Minibinder design against a Clostridium acyl carrier-related protein

The target was a peptide maturation system acyl carrier-related protein from Clostridium, possibly just one domain of it. Its binding site was a mostly helical, hydrophobic patch with basic residues along the edges.

Target sequence: MEAILEKTLDKQQVLDKLSEVIERRFNFSVKEISPSWENELILGSKFGFTPRELIYLFFEVQKEFNLRIPQEHILDGSFKTLAGIADSILQVYESEN

Starting 94-residue minibinder: SEEAEELEEAIEEILREFEQKVKGYAEDPKGDEEVRRIIEEVREVLREYLSKLGDEDFRENLRAALPDLRAFLDMFAEDIKEKAEKRKRKRKKR

Binder helix 2 began against target T50, P51 and R52. On helix 3, binder F72 and F76 covered the hydrophobic patch, while D68 and D79 formed salt bridges with target R68 and K80, respectively. All structures and effects on binding here were computed, not measured. Each variant was built on, and compared with, the best design up to that point, called the working design.

All told, the F72V variant was predicted to bind the target far more weakly, and it was dropped. Binder F72 had rested against target L54, I55, F58, I74 and F79, whereas the variant could not be placed with confidence. Valine was probably too small to span that hydrophobic surface.

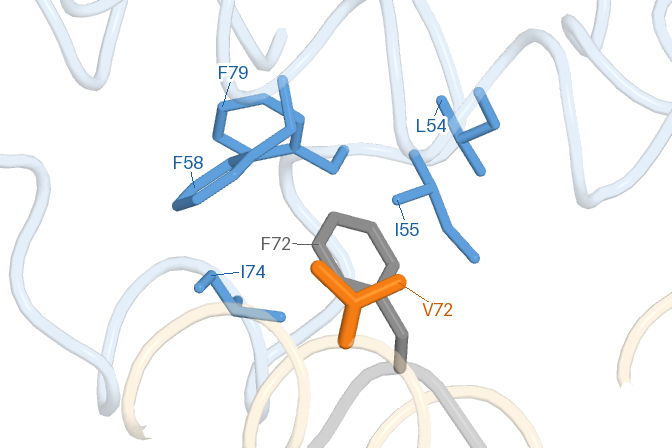
F72V with target L54, I55, F58, I74 and F79; close-ups show the old side chain in gray, the new in orange and target residues in blue. These views use one predicted model apiece and draw its polar contacts as dashes; the text follows the consensus of the predictions, so the two can differ.

The D68S change was predicted to help binding and entered the working design. Serine gave up the aspartate's salt bridge to target R68 and hydrogen bond to Q71 but stayed against target F58. Elsewhere, binder N61 gained a hydrogen bond to target R68, and V45 reached target Y56. A small, neutral side chain may have been cheaper to bury beside an aromatic ring than a carboxylate.

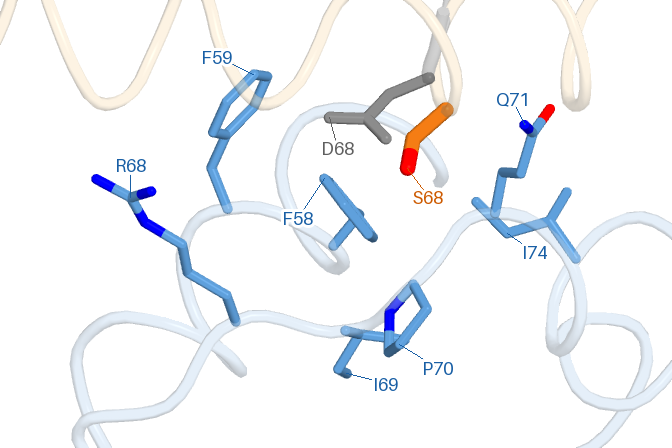
D68S with target F58, F59, R68, I69, P70, Q71 and I74.

With E48N/A64P, predicted affinity fell sharply, and neither change was kept. Binder E48 had been hydrogen-bonded to target Y56, but the shorter asparagine found no lasting partner. Proline still touched target R68, as alanine had, though it may have strained helix 3. Either change could have been responsible.

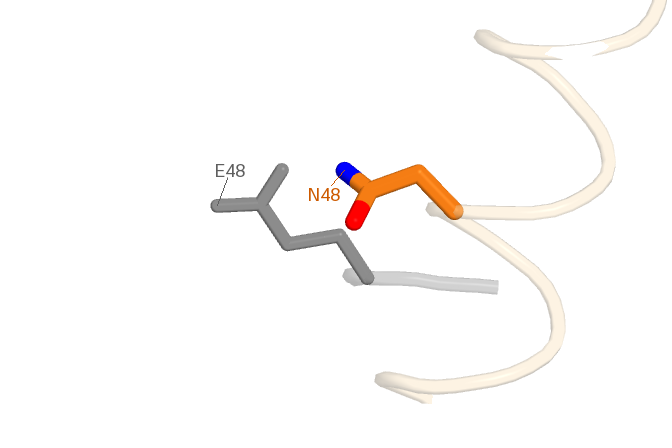
E48N, with the old binder overlaid on the new pose and no target residue near enough to draw.

The computed affinity of the K30E/A71G variant, set against the working design, came out far behind. Binder position 30 made no consistent target contact with either residue. A71 had nestled against target I74 and L75, which glycine only grazed. Losing a methyl group and loosening the helix could explain the result, though A71G was never tried alone.

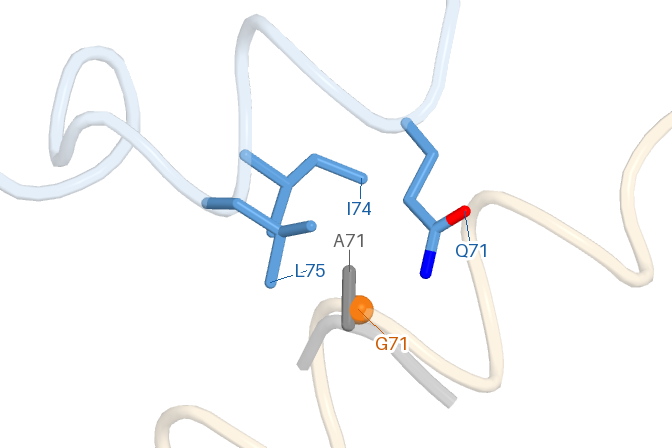
A71G with target Q71, I74 and L75.

Overall, the A64Q variant was predicted to bind more weakly and was set aside. Binder A64 had sat against target R68, while glutamine hardly met it. The longer polar side chain apparently fitted this edge less well than a methyl group.

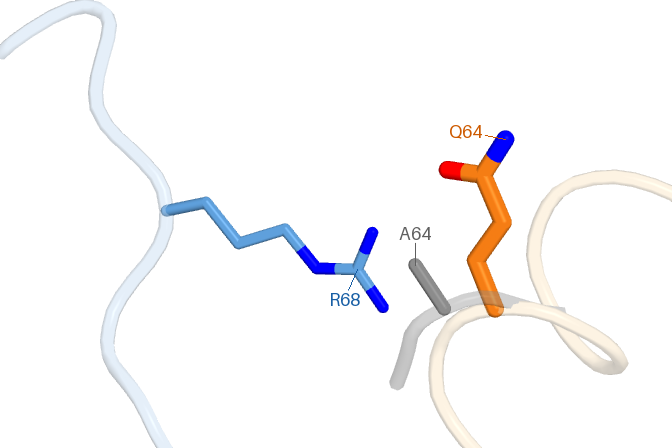
A64Q with target R68.

The A64M/S68D/F76R changes were predicted to hurt binding badly, and no reliable pose emerged. They enlarged the binder residue beside target R68, restored the less favored aspartate, and replaced the ring lying on target L43, P51 and I55 with a charged group. Burying arginine there was a plausible cause, but it could not be separated from the others.

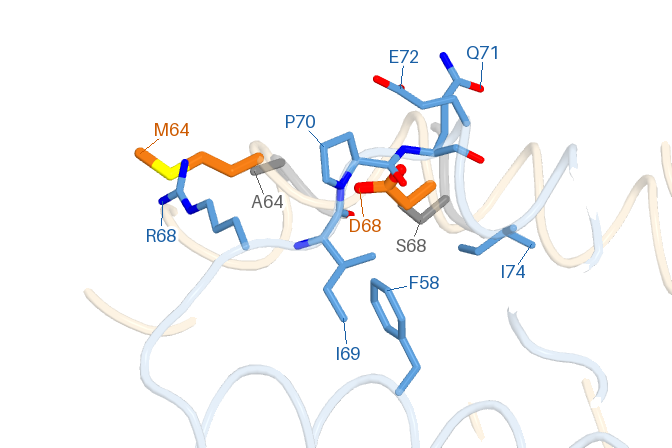
S68D and A64M, overlaid on the earlier design's pose, with target F58, R68, I69, P70, Q71, E72 and I74.

For E41R/E44K, modelled affinity dropped steeply, again without a dependable pose. Binder E41 had lain against target R52 and hydrogen-bonded to its backbone, and E44 had brushed the same residue. Turning both acids into bases probably removed that hydrogen bond and repelled the arginine.

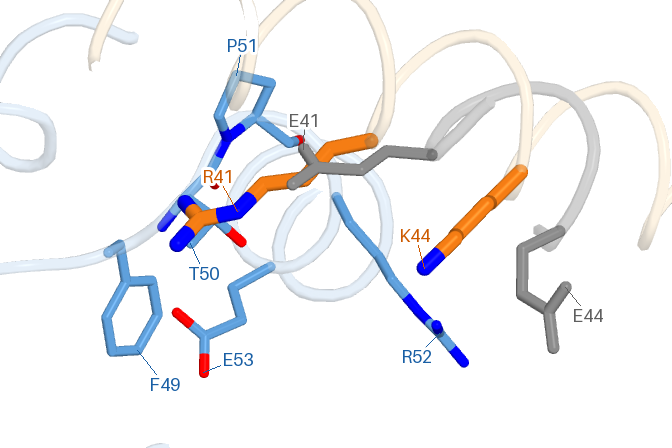
E41R and E44K, overlaid on the earlier design's pose, with target F49, T50, P51, R52 and E53.

The predicted affinity of the I38T/E41D variant came out ahead, and both changes joined the working design. Binder T38 touched target P51, as isoleucine had. D41 kept the backbone hydrogen bond to target R52 while adding a salt bridge to it and a contact with P51. Binder V42 also settled against target P51, and E48 paired with R52. The shorter acid may have seated helix 2 better, although its contribution was not isolated.

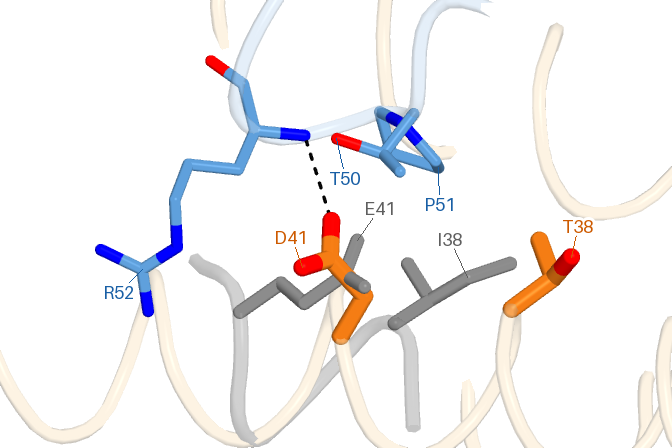
E41D and I38T with target T50, P51 and R52.

On balance, the V42T variant was predicted to bind much more weakly and was discarded. Binder V42 had leaned on target P51, but threonine left it and only skimmed I55. The neighboring T38 contact and D41 salt bridge also disappeared. Since valine and threonine are similar in shape, the hydroxyl was probably unwelcome on this nonpolar surface.

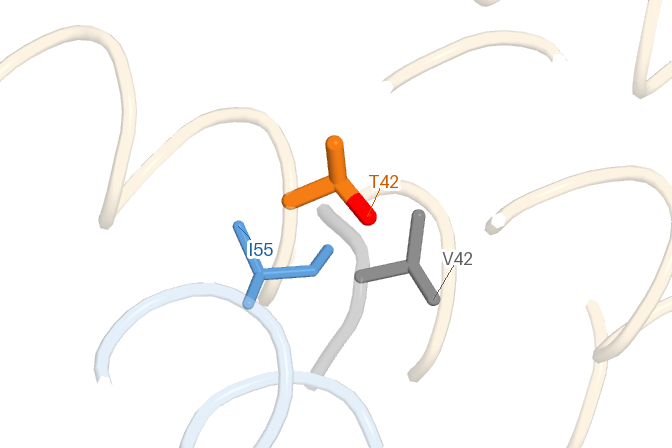
V42T with target I55, the old binder overlaid on the new pose.

The E44V/N61E/L69M changes were predicted to hurt binding and were not adopted. Binder V44 traded a salt bridge with target R52 for nonpolar contact, position 61 stayed free of the target, and M69 engaged target I55 more fully than leucine had. Binder V42 lost target P51 while V45 gained I55 and Y56. This mix of gains and losses did not single out a cause.

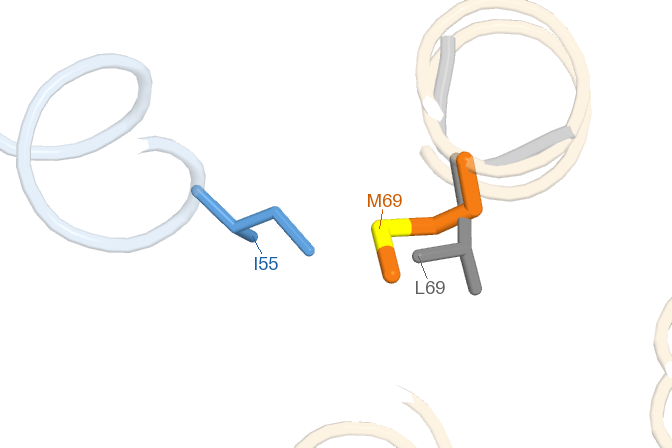
L69M with target I55.

With A71F/F76L/D79R, computed affinity went far down, and the binder had no trustworthy placement. Phenylalanine may have crowded target I74 and L75, where alanine had fitted, and leucine offered less surface to target L43, P51 and I55. Binder D79 had made only glancing contact with target L43. The effects could not be disentangled.

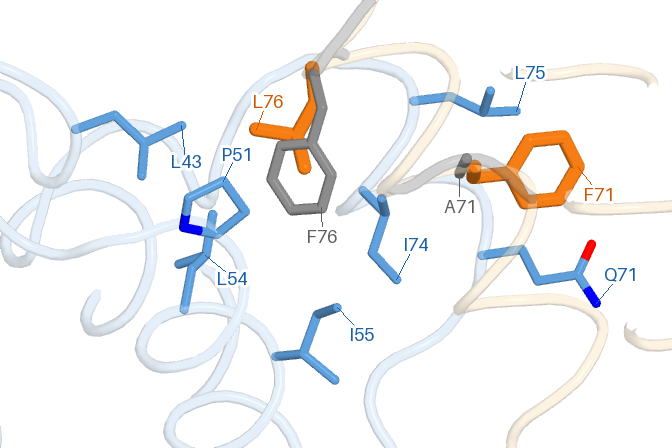
F76L and A71F with target L43, P51, L54, I55, Q71, I74 and L75.

Set against the working design, the P67I variant came out well behind in predicted affinity. Both residues touched target Q71, yet on helix 2, binder T38 and V42 lost target P51, and E48 lost its salt bridge to R52. Proline's rigid backbone may have shaped helix 3 in a way that positioned the rest of the interface.

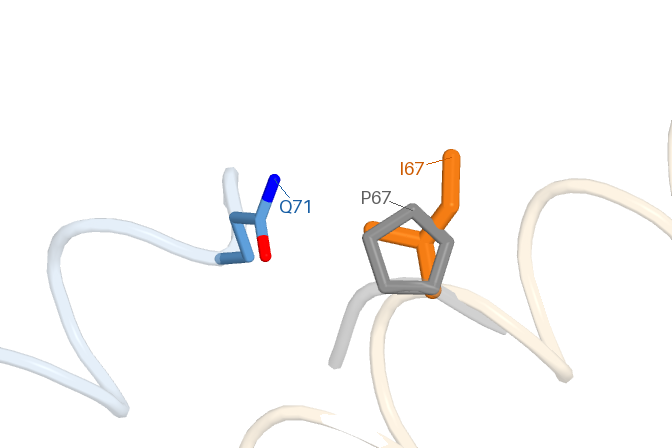
P67I with target Q71.

Taken as a whole, the A4R/E27V variant was predicted to bind far more weakly and was dropped. Neither binder position, one in helix 1 and the other in a loop, held a target contact before or after. D41 lost its backbone hydrogen bond to target R52, and V42 left target P51, but the contacts did not explain why.

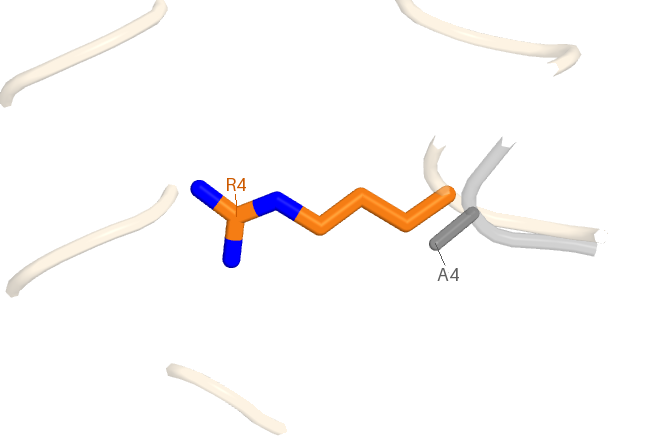
A4R, with the old binder overlaid on the new pose and no target residue near enough to draw.

The E44D/N61L/F76Y changes were predicted to hurt binding severely, leaving the pose uncertain. Aspartate shortened a binder acid that had paired with target R52, and leucine replaced a residue with no regular target partner. Tyrosine added a hydroxyl to the ring facing target L43, P51 and I55, where it may have lacked room or a hydrogen-bond partner. No single change could be blamed.

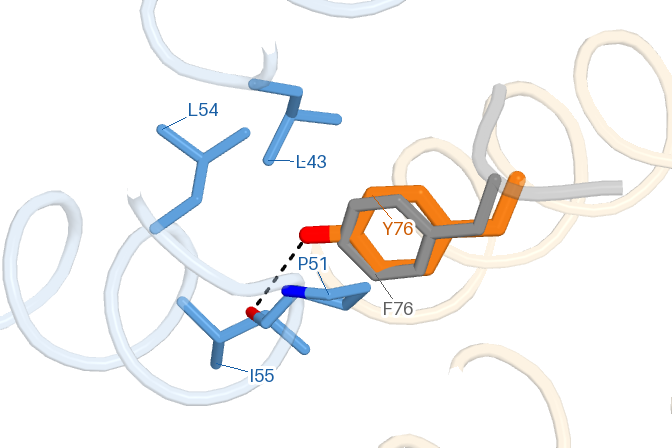
F76Y with target L43, P51, L54 and I55.

For N61W/F72I, predicted affinity was sharply lower, so the pair was left out. Binder W61 reached target F59, but I72 retained only target F58 and I74, losing L54, I55 and F79. Together with F72V, this suggested that a branched aliphatic side chain could not replace the ring, though tryptophan may also have contributed.

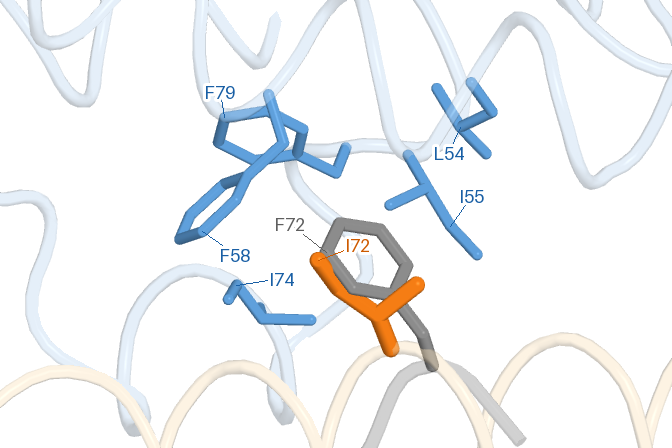
F72I with target L54, I55, F58, I74 and F79.

The modelled affinity of the E5R/N61E/R63A variant came out ahead, making it the working design. Binder positions 5 and 63 had no sustained target contact in either form, while E61 now lay against target F59, perhaps through its longer carbon chain. However, N61E had made no such contact in the less successful E44V/N61E/L69M variant, so any benefit seemed to depend on context.

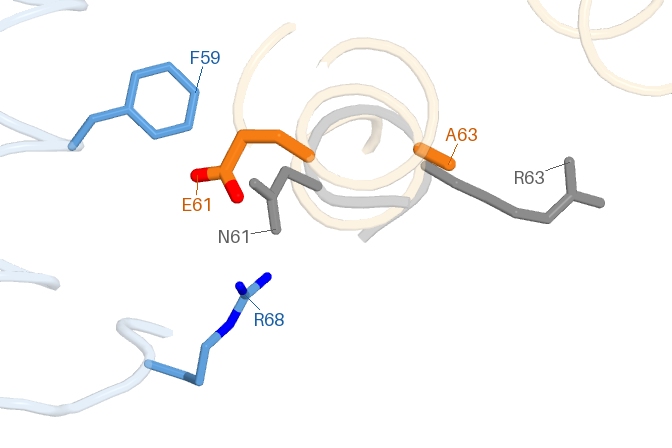
N61E and R63A with target F59 and R68.

All told, the F76I variant was predicted to bind much more weakly and was not retained. Isoleucine kept target P51 but lost L43 and I55. Binder T38 and V42 also came off target P51, and D41 lost its backbone hydrogen bond to R52. The phenyl ring probably both covered the patch and helped hold helix 2 in place.

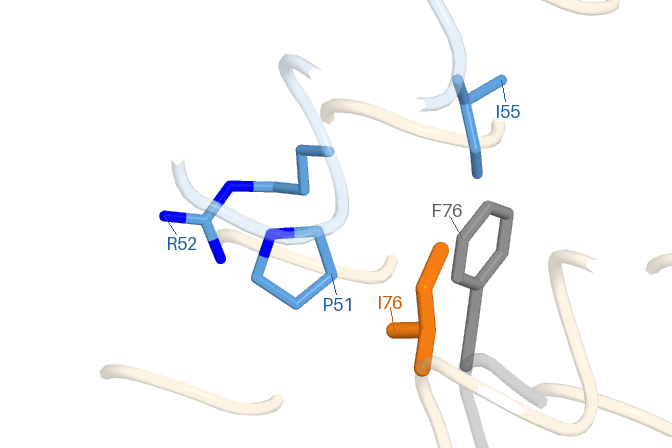
F76I with target P51, R52 and I55, the old binder overlaid on the new pose.

The E44V/V45A/E48K changes were predicted to help binding and passed into the working design. Binder V44 lay against target R52, which glutamate had by then only brushed. A45 touched target I55 and Y56 as well as R52, and K48 exchanged the R52 salt bridge for contact with Y56. Binder Y49 gained target Y56 and F59, while T38 and V42 left P51. The small alanine may have let helix 2 approach more closely, but only the combination was shown to improve the prediction.

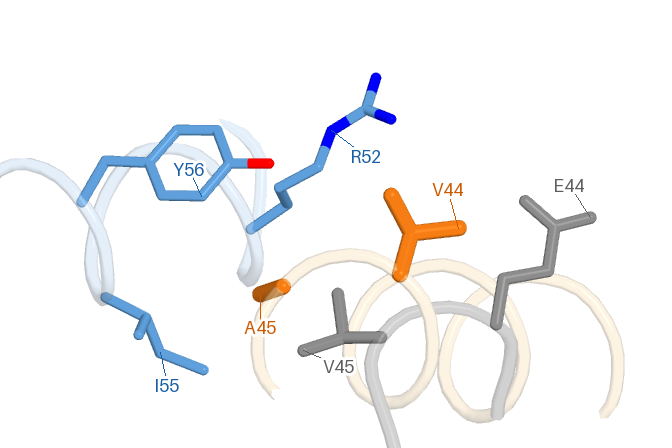
V45A and E44V with target R52, I55 and Y56.

When P67I was tried in this new background, predicted affinity fell steeply, and proline stayed. Isoleucine again touched target Q71, but binder E61 and A65 lost target F59, and Y49 lost target Y56, despite new contacts elsewhere. The repeated result supported a role for proline in setting the binder's shape.

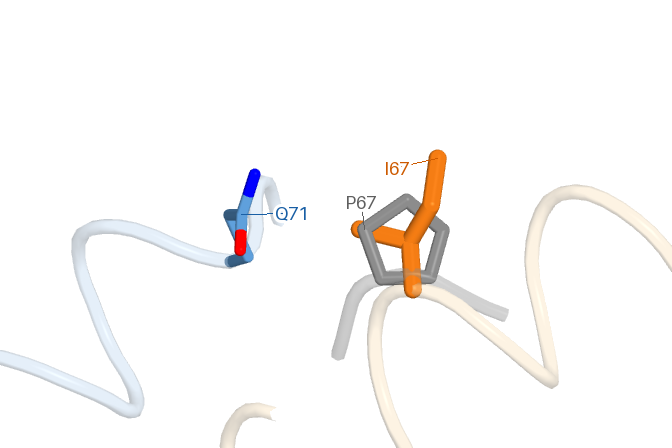
P67I with target Q71.

The best design overall carried E5R/I38T/E41D/E44V/V45A/E48K/N61E/R63A/D68S. It had a confidently modelled interface and was predicted to bind far better than the starting design.

Final sequence: SEEARELEEAIEEILREFEQKVKGYAEDPKGDEEVRRTIEDVRVALRKYLSKLGDEDFREELAAALPSLRAFLDMFAEDIKEKAEKRKRKRKKR

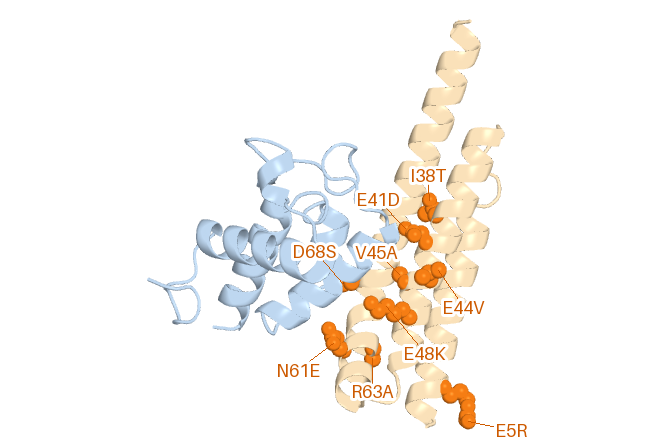
The final complex, with the target in pale blue, the binder in pale orange and side chains that differ from the start as orange spheres.

For this target, the predictions favored a hydrophobic center built on two binder phenylalanines: F72 against target L54, F58, I74 and F79, and F76 against target L43, P51, L54 and I55. Around them they favored compact residues, with A64 beside target R68, A71 against target I74 and L75, and proline at 67. Serine suited binder position 68, where it ended up hydrogen-bonded to the backbone of target I69 and Q71.

On helix 2, the favored arrangement was a short acid at 41 to engage target T50 and R52, nonpolar residues at 42 and 44, and alanine at 45. Binder K48, Y49 and E61 extended the interface over target Y56 and F59. Much of this arrangement arose from grouped changes, so individual contributions remained uncertain.

The predictions argued most directly against valine at binder position 72, isoleucine at 67 or 76, threonine at 42 and glutamine at 64. Grouped changes also cautioned against other replacements of either central phenylalanine, glycine or a bulky ring at 71, and basic residues at 41 and 44. Salt bridges were not always worth preserving, since two of the predicted improvements gave one up.